Biochemist: A histidine sits amid the loops that form this site on our target, an inclusion body protein from Azospirillaceae. We start from a 74-residue minibinder.

Target: MSTIDIDVVIDTQAVQGLALNPNNSSSNPLPIGHNYAYMITQPKYTISGQATGDLTIRAQEDDVVRWWTVSLYADQRVYAIVYNITKIYSTDPTVITDFIYSTHAQSIPIPNAGNFTQYTMKNEDVSYIQANVEATGSESYGVSFYLVQINADGSNSVVGYYNWDPKITVNN

Starting binder: MKTAEEVIADLKPVAVRLLAEGKLSGLNYRQIYPIIKEELGEDLDVISYDEFQDVNTEVNNEYYKKAKKEGLLQ

In silico complex, binder last:
């Protein structure tokens, strides 16, 4: 059993520039193309599509896949949150299953202002979504996320809800 | 056989019409693909799924931007 981490890097500025569909919500996200997210994992788990919106991974039954998300931009005034990973076609084989939406406390080192050779530990809540690899095959899945903007006055607001539809392929 | 550019030119007005008719609401691109494929047939096979996604995102953006500006959207 291996744990396969997929870093989902979202081009939050490009996504933010898209005009929203009417009644945009968590249940009615705007469909977007593949050029707004970059999925990255270790080369040994990559069949194709490394650092693209359509990553194909090599995994085995009982492996765990985890998706966690960062913005492409170091200025974290716009955060991306993946809130749902769903099966798209009922006729696809079930390759990933048993989804767990995780939030947990973690102590993270933060470099000191003015001296990056030193760090201070900060407690943060971190999150990811995980699933079990149940079988070999290919399954299309939807990745739904939303953007939260941190305003200059310290308030925050949801920018919009978005979805794209990568494929997972698991080989023997 | 059509070129990719010719297929994209055919795709755009179909996507715009389907958006205007409300037939694409709530769907992701894998669900939208067979709807558009029914209209374009094998011509759609000329472009990749990646290209299909890019074209439709452009169409959505143009459509919703225009409709919002004109007050035509619900």
């Amino acid at each position: 059993m291996s744990t396969i981490d997929i870093d989902v890097v979202i081009d939050t500025q490009a996504v933010q520039g898209l005009a929203l569909n009417p009644n945009n919500s968590s249940s009615n996200p705007l469909p977007i193309g593949h050029n707004y997210a970059y999925m990255i994992t270790q080369p040994k788990y990559t069949i194709s599509g490394q650092a693209t919106g359509d990553l194909t991974i090599r995994a085995q039954e009982d492996d765990v896949v985890r998706w966690w998300t960062v913005s492409l931009y170091a200025d974290q005034r716009v955060y991306a949150i993946v809130y749902n990973i769903t099966k798209i076609y009922s006729t696809d084989p079930t390759v990933i299953t048993d989804f767990i939406y995780s939030t947990h406390a973690q102590s993270i080192p933060i470099p000191n202002a003015g001296n990056f050779t030193q760090y201070t530990m900060k407690n943060e809540d971190v999150s990811y979504i995980q699933a079990n690899v149940e079988a070999t095959g290919s399954e299309s899945y939807g990745v739904s996320f939303y953007l939260v903007q941190i305003n200059a006055d310290g308030s925050n607001s949801v920018v919009g809800y978005y979805n794209w539809d990568p494929k997972i392929t698991v080989n023997n | 056989m059509k070129t990719a550019e010719e297929v994209i030119a055919d795709l755009k007005p179909v996507a715009v019409r389907l958006l205007a008719e409300g037939k694409l609401s709530g769907l992701n691109y894998r669900q939208i693909y067979p709807i558009i494929k029914e209209e374009l047939g094998e011509d759609l096979d000329v472009i990749s799924y990646d290209e299909f996604q890019d074209v439709n995102t452009e169409v959505n953006n143009e459509y919703y931007k225009k409709a919002k500006k004109e007050g035509l959207l619900q």

Structural biologist: That is target His34, which faces the binder's fourth helix. None of these binders has been made or assayed, so every structure and outcome is a prediction.

Biochemist: The first trial combines Q31D, N61D and L73R. What do the original residues touch?

Structural biologist: Binder Gln31 grazes target Ile88 and Tyr89. Asn61, in helix 4, rests on target Leu18 and hydrogen-bonds to the Ala19 backbone, while loop residue Leu73 lies against target Pro22. Predicted affinity is lower, so we keep the starting design. Asp61 preserves its contacts and Asp31 still grazes Tyr89, but Arg73 leaves Pro22. A charged side chain may suit that nonpolar ring poorly, though the mutations aren't separated.

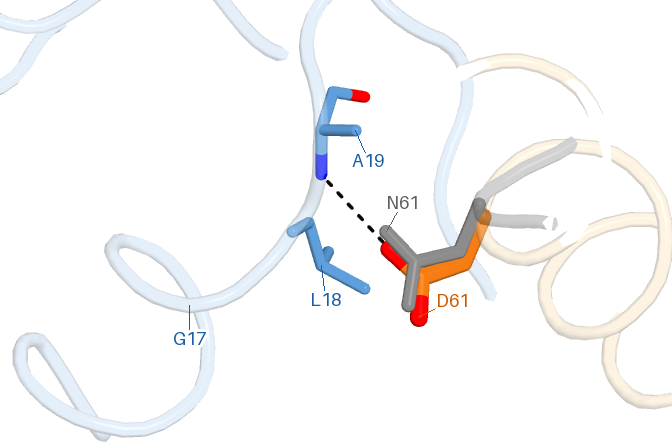
N61D near target Leu18 and Ala19, with the old side chain gray, the new one orange and target residues blue. Throughout, dashed lines are the polar contacts of just the one model drawn; the discussion ignores those that don't recur across predictions.

Biochemist: What about Y29T, R30K and D54Q?

Structural biologist: In helix 2, binder Tyr29 covers target Pro31 through Gly33, and Arg30 hydrogen-bonds to target Tyr89, Ser140 and Asp165. In helix 4, binder Asp54 bonds to target His34 and Asn35. The predicted effect is strongly negative, and no reliable binding arrangement emerges. Losing an aromatic ring and two polar anchors together is probably too much.

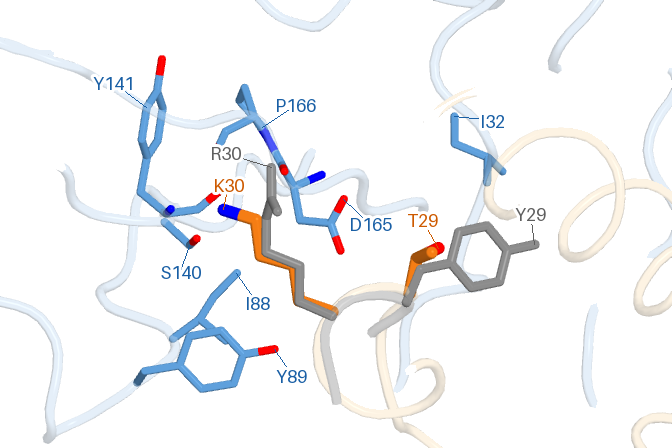
R30K and Y29T laid onto the earlier pose, near target Ile32, Tyr89, Ser140 and Asp165.

Biochemist: Next come S25N, N61S and K68R. Binder Asn61 sits at target Leu18 and Ala19, but what about the others?

Structural biologist: Loop residue Ser25 only brushes target Asn28, and Lys68 in helix 4 has no stable partner. Predicted affinity is higher, making this the best design so far. Asn25 hydrogen-bonds to target Asn21, Asn28 and the Pro22 backbone, Arg68 reaches the Leu20 backbone, and Ser61 keeps the existing contacts. The new bonds plausibly explain the gain, since amide and guanidinium groups suit a loop's exposed polar atoms.

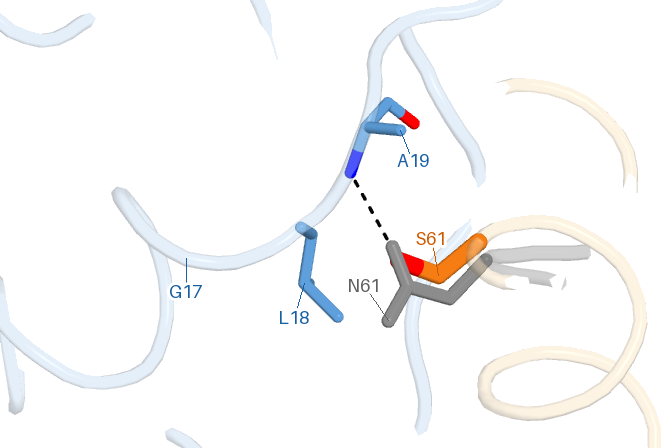
N61S beside target Gly17, Leu18 and Ala19.

Biochemist: On that design, what do N60A and L73I do?

Structural biologist: Binder Asn60 skims target Pro31, and Leu73 rests on Pro22. The predicted effect is positive, and both mutations carry forward. Ala60 makes no lasting contact, and Ile73 stays on Pro22. Binder Gln53 gains a hydrogen bond to target His34, but Tyr29 loses one to Pro31, so the contacts offer no clear explanation.

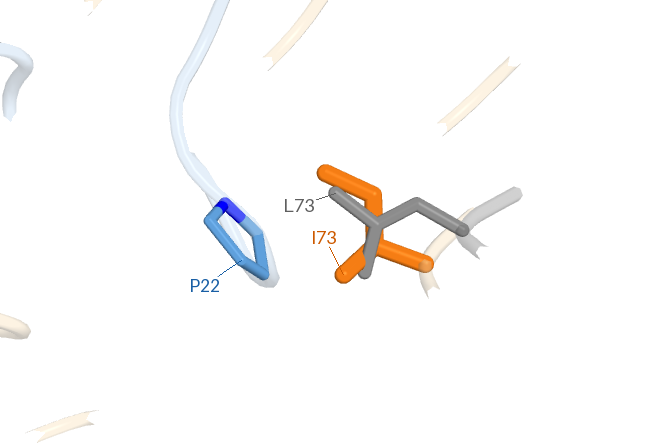
L73I beside target Pro22.

Biochemist: And Q31E, D50A and I73M?

Structural biologist: Binder Gln31 grazes target Tyr89, Asp50 in helix 4 sits near the like-charged target Asp54, and Ile73 covers Pro22. Predicted affinity is essentially unchanged, so none is adopted. Glu31 settles against Tyr89, Ala50 removes the repulsion, and Met73 holds Pro22. However, binder Tyr49 loses its hydrogen bond to target Asp165, and gains and losses may cancel.

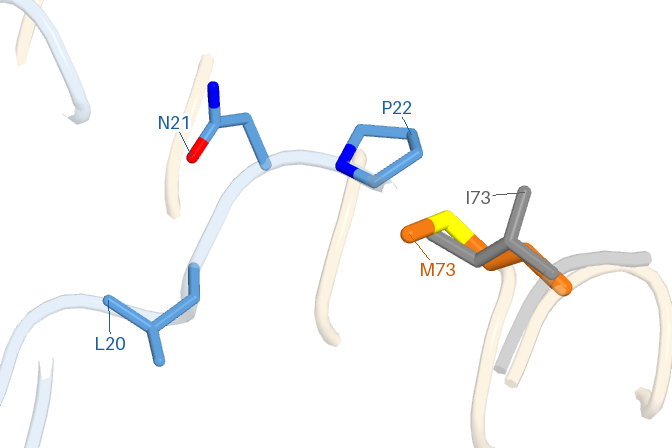
I73M near target Leu20, Asn21 and Pro22.

Biochemist: Now D50E, Q53K and S61N, all in helix 4.

Structural biologist: Binder Asp50 is near target Asp54, Gln53 bonds to His34, and Ser61 meets Leu18 and Ala19. Here predicted affinity rises, and this becomes the best design so far. Lys53 forms a salt bridge with target Asp165. Glu50 leans on His34, though still near target Asp54, and the restored Asn61 keeps the same partners. Binder Asn25 also firms up its hydrogen bonds. The new charge pair is a likely contributor, but it isn't isolated.

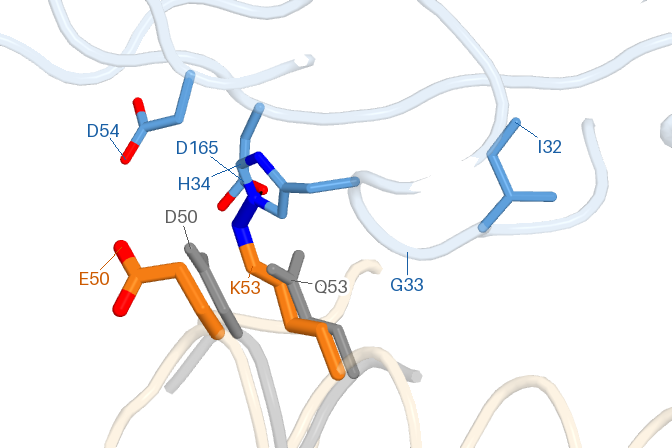
Q53K and D50E near target His34, Asp54 and Asp165.

Biochemist: How does that design respond to K53F, K65G and I73L?

Structural biologist: Binder Lys53 holds the salt bridge, Lys65 lies against target Ala19, and Ile73 against Pro22. Predicted affinity is much lower. Phe53 rests on His34 but cannot pair with a carboxylate, Gly65 scarcely reaches Ala19, and Leu73 stays on Pro22. Binder Asn25 loses its bonds too. Beyond these losses, glycine may loosen the helix.

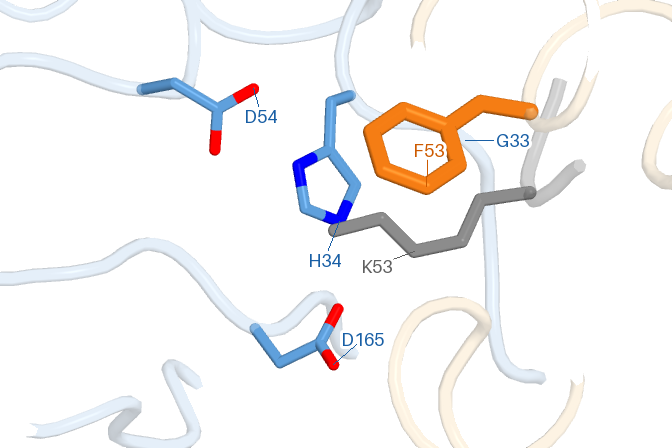
K53F near target Gly33, His34 and Asp165.

Biochemist: Then N25H and L27Q, in the binder's loop?

Structural biologist: Asn25 ties together target Asn21, Pro22 and Asn28, whereas Leu27 just brushes Pro31. The predicted effect is negative. His25 keeps only the bond to Asn28, and Gln27 remains marginal. The ring probably cannot reproduce the amide's bonding geometry.

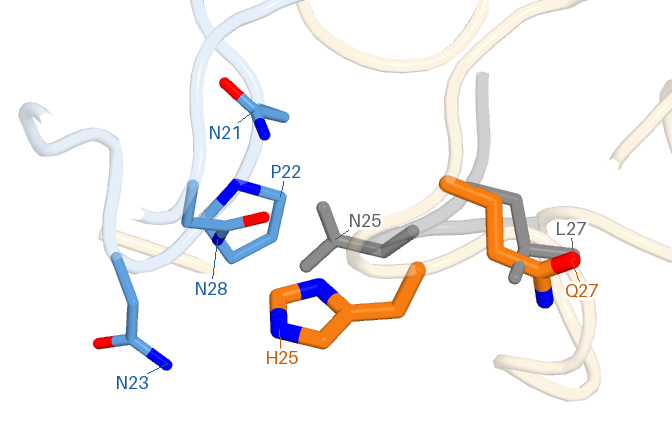
N25H and L27Q, with target Asn21, Pro22 and Asn28.

Biochemist: N25D, K53Q and Q74N alter that same asparagine, the lysine paired with target Asp165, and the binder's last residue.

Structural biologist: That last one, Gln74, has no regular contact. Predicted affinity drops. Asp25 disengages, perhaps because a carboxylate lacks the amide's hydrogen-bond donor. Gln53 touches target Gly33 and hydrogen-bonds to Asp165, but without the charge pairing. Asn74 stays unengaged.

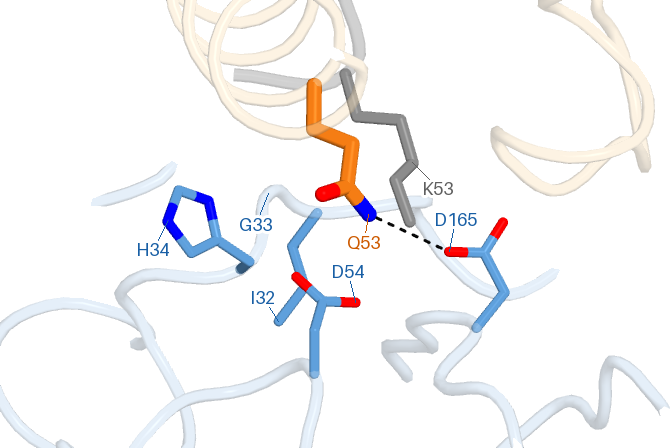
K53Q near target Gly33, His34 and Asp165.

Biochemist: What if K53Q comes with N25A and E50D?

Structural biologist: Besides the salt bridge and the Asn25 network, that involves binder Glu50's contact with target His34. The predicted effect is heavily negative. All three replacements make only glancing contacts, and binder Asp54 loses its bond to the His34 backbone. Weakening two separate patches at once may account for the size of the drop.

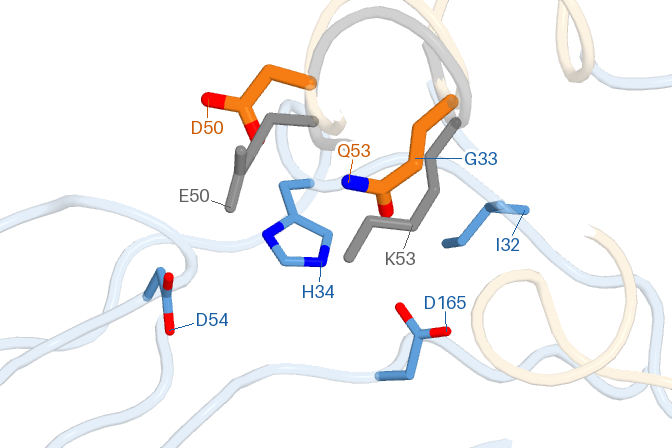
K53Q and E50D near target His34, Asp54 and Asp165.

Biochemist: Consider L27Y, E50P and D54N.

Structural biologist: Binder Leu27 skims target Pro31, Glu50 rests on His34, and Asp54 bonds to the His34 backbone and Asn35. Predicted affinity falls sharply. The binder shifts, leaving Tyr27 brushing target Val64 and Gln130, Asn54 grazing Asp98, and Pro50 without a partner. Proline may disturb helix 4, and asparagine may be a poorer acceptor than aspartate here.

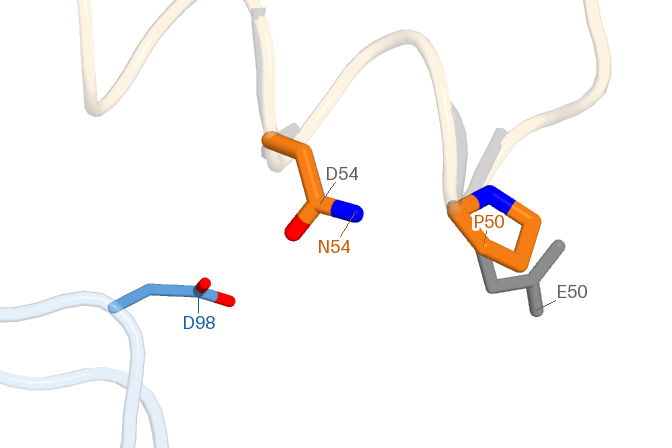
D54N and E50P near target Asp98, with the old binder laid onto the new pose.

Biochemist: Where do R30E, K65R and I73L lead?

Structural biologist: Binder Arg30 engages target Tyr89 and Ser140, Lys65 touches Ala19, and Ile73 touches Pro22. Predicted affinity is far lower, with no dependable pose to inspect. Two changes are conservative, so I suspect the charge reversal, which would put a carboxylate near target Asp165.

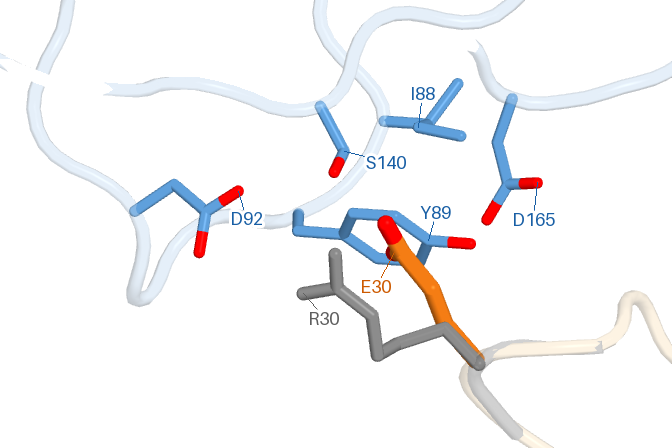
R30E laid onto the earlier pose, near target Tyr89, Ser140 and Asp165.

Biochemist: What about the pair L27F and D54Q?

Structural biologist: Binder Leu27 hardly meets target Pro31, while Asp54 bonds to His34 and Asn35. There is a large negative predicted effect, and the binder cannot be placed with confidence. Every variant replacing binder Asp54 fares badly, suggesting a need for its short, charged side chain. It never changes alone, though, and the bulky Phe27 could also disturb the binder's loop.

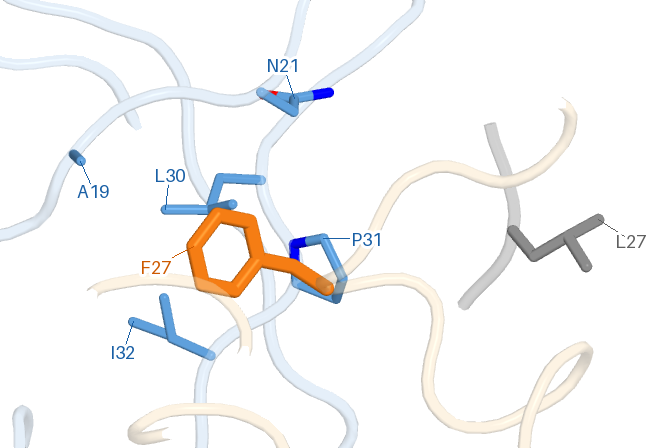
L27F laid onto the earlier pose, near target Leu30, Pro31 and Ile32.

Biochemist: And N25K, K53Q and R68M?

Structural biologist: Binder Asn25 bonds to the target loop around Pro22, Lys53 to Asp165, and Arg68 to the Leu20 backbone. Predicted affinity ends up much lower. Lys25 and Gln53 only skim the surface, and Met68, whose side chain cannot donate a hydrogen bond, loses contact. These polar losses probably add up.

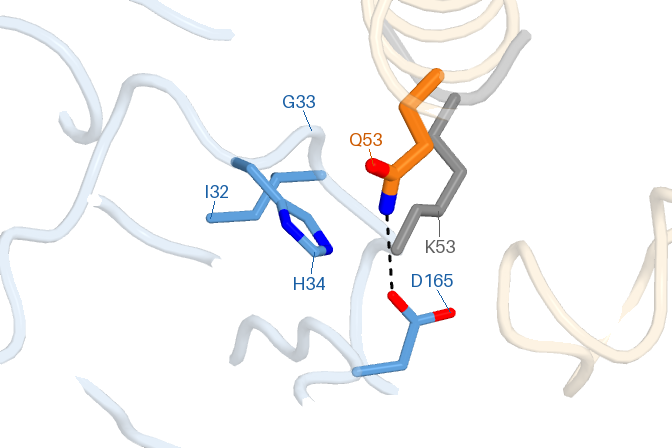
K53Q near target Ile32, Gly33, His34 and Asp165.

Biochemist: How do N28M, K53H and I73W fare?

Structural biologist: The binder's Asn28 has no consistent partner, Lys53 pairs with target Asp165, and Ile73 sits on Pro22. The predicted effect is markedly negative. Met28 lies against target Ile88 and Asn163 through Asp165, His53 bonds to the His34 backbone, and Trp73 covers Asn21 and Pro22. Yet the salt bridge disappears, as does binder Asp54's bond to His34. Extra packing apparently cannot compensate.

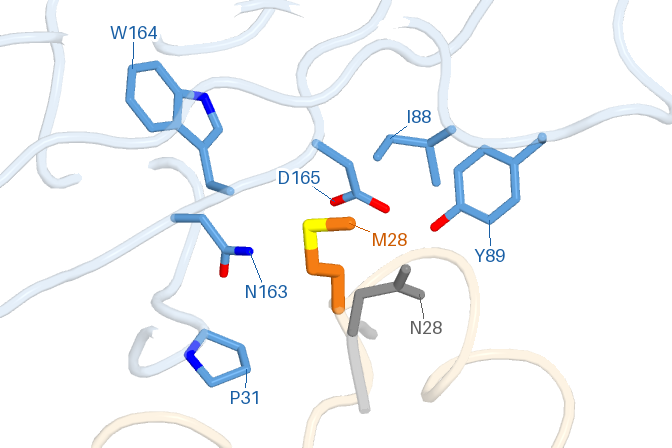
N28M near target Ile88, Asn163, Trp164 and Asp165.

Biochemist: Which design comes out best overall?

Structural biologist: The one from the sixth trial, carrying S25N, D50E, Q53K, N60A, K68R and L73I. Its predicted affinity is far higher than the starting design's, and its interface is modelled with confidence.

Final binder: MKTAEEVIADLKPVAVRLLAEGKLNGLNYRQIYPIIKEELGEDLDVISYEEFKDVNTEVANEYYKKARKEGLIQ

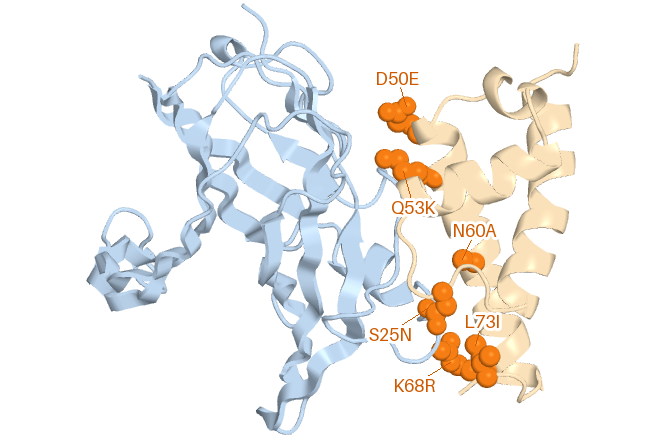
The final complex, with the target pale blue, the binder pale orange and side chains that differ from the start as orange spheres.

Biochemist: So what does this target want from a binder?

Structural biologist: The predictions favor well-placed polar groups, although mutations always come in combination, so individual roles are inferred. On the binder, that means Lys53 and Tyr49 facing target Asp165, Asp54 and Glu50 at His34, and Arg30 at Tyr89 and Ser140. The target loop around Pro22 suits an amide at binder position 25 and arginine at 68.

Binder Tyr29, Thr57 and Tyr64 supply packing around those bonds. Position 61 accepts asparagine or serine, and 73 suits a medium-sized nonpolar side chain. The predictions argue against an acid at 25 or 30, proline or glycine in helix 4, replacing binder Asp54, and trading the salt bridge for extra bulk.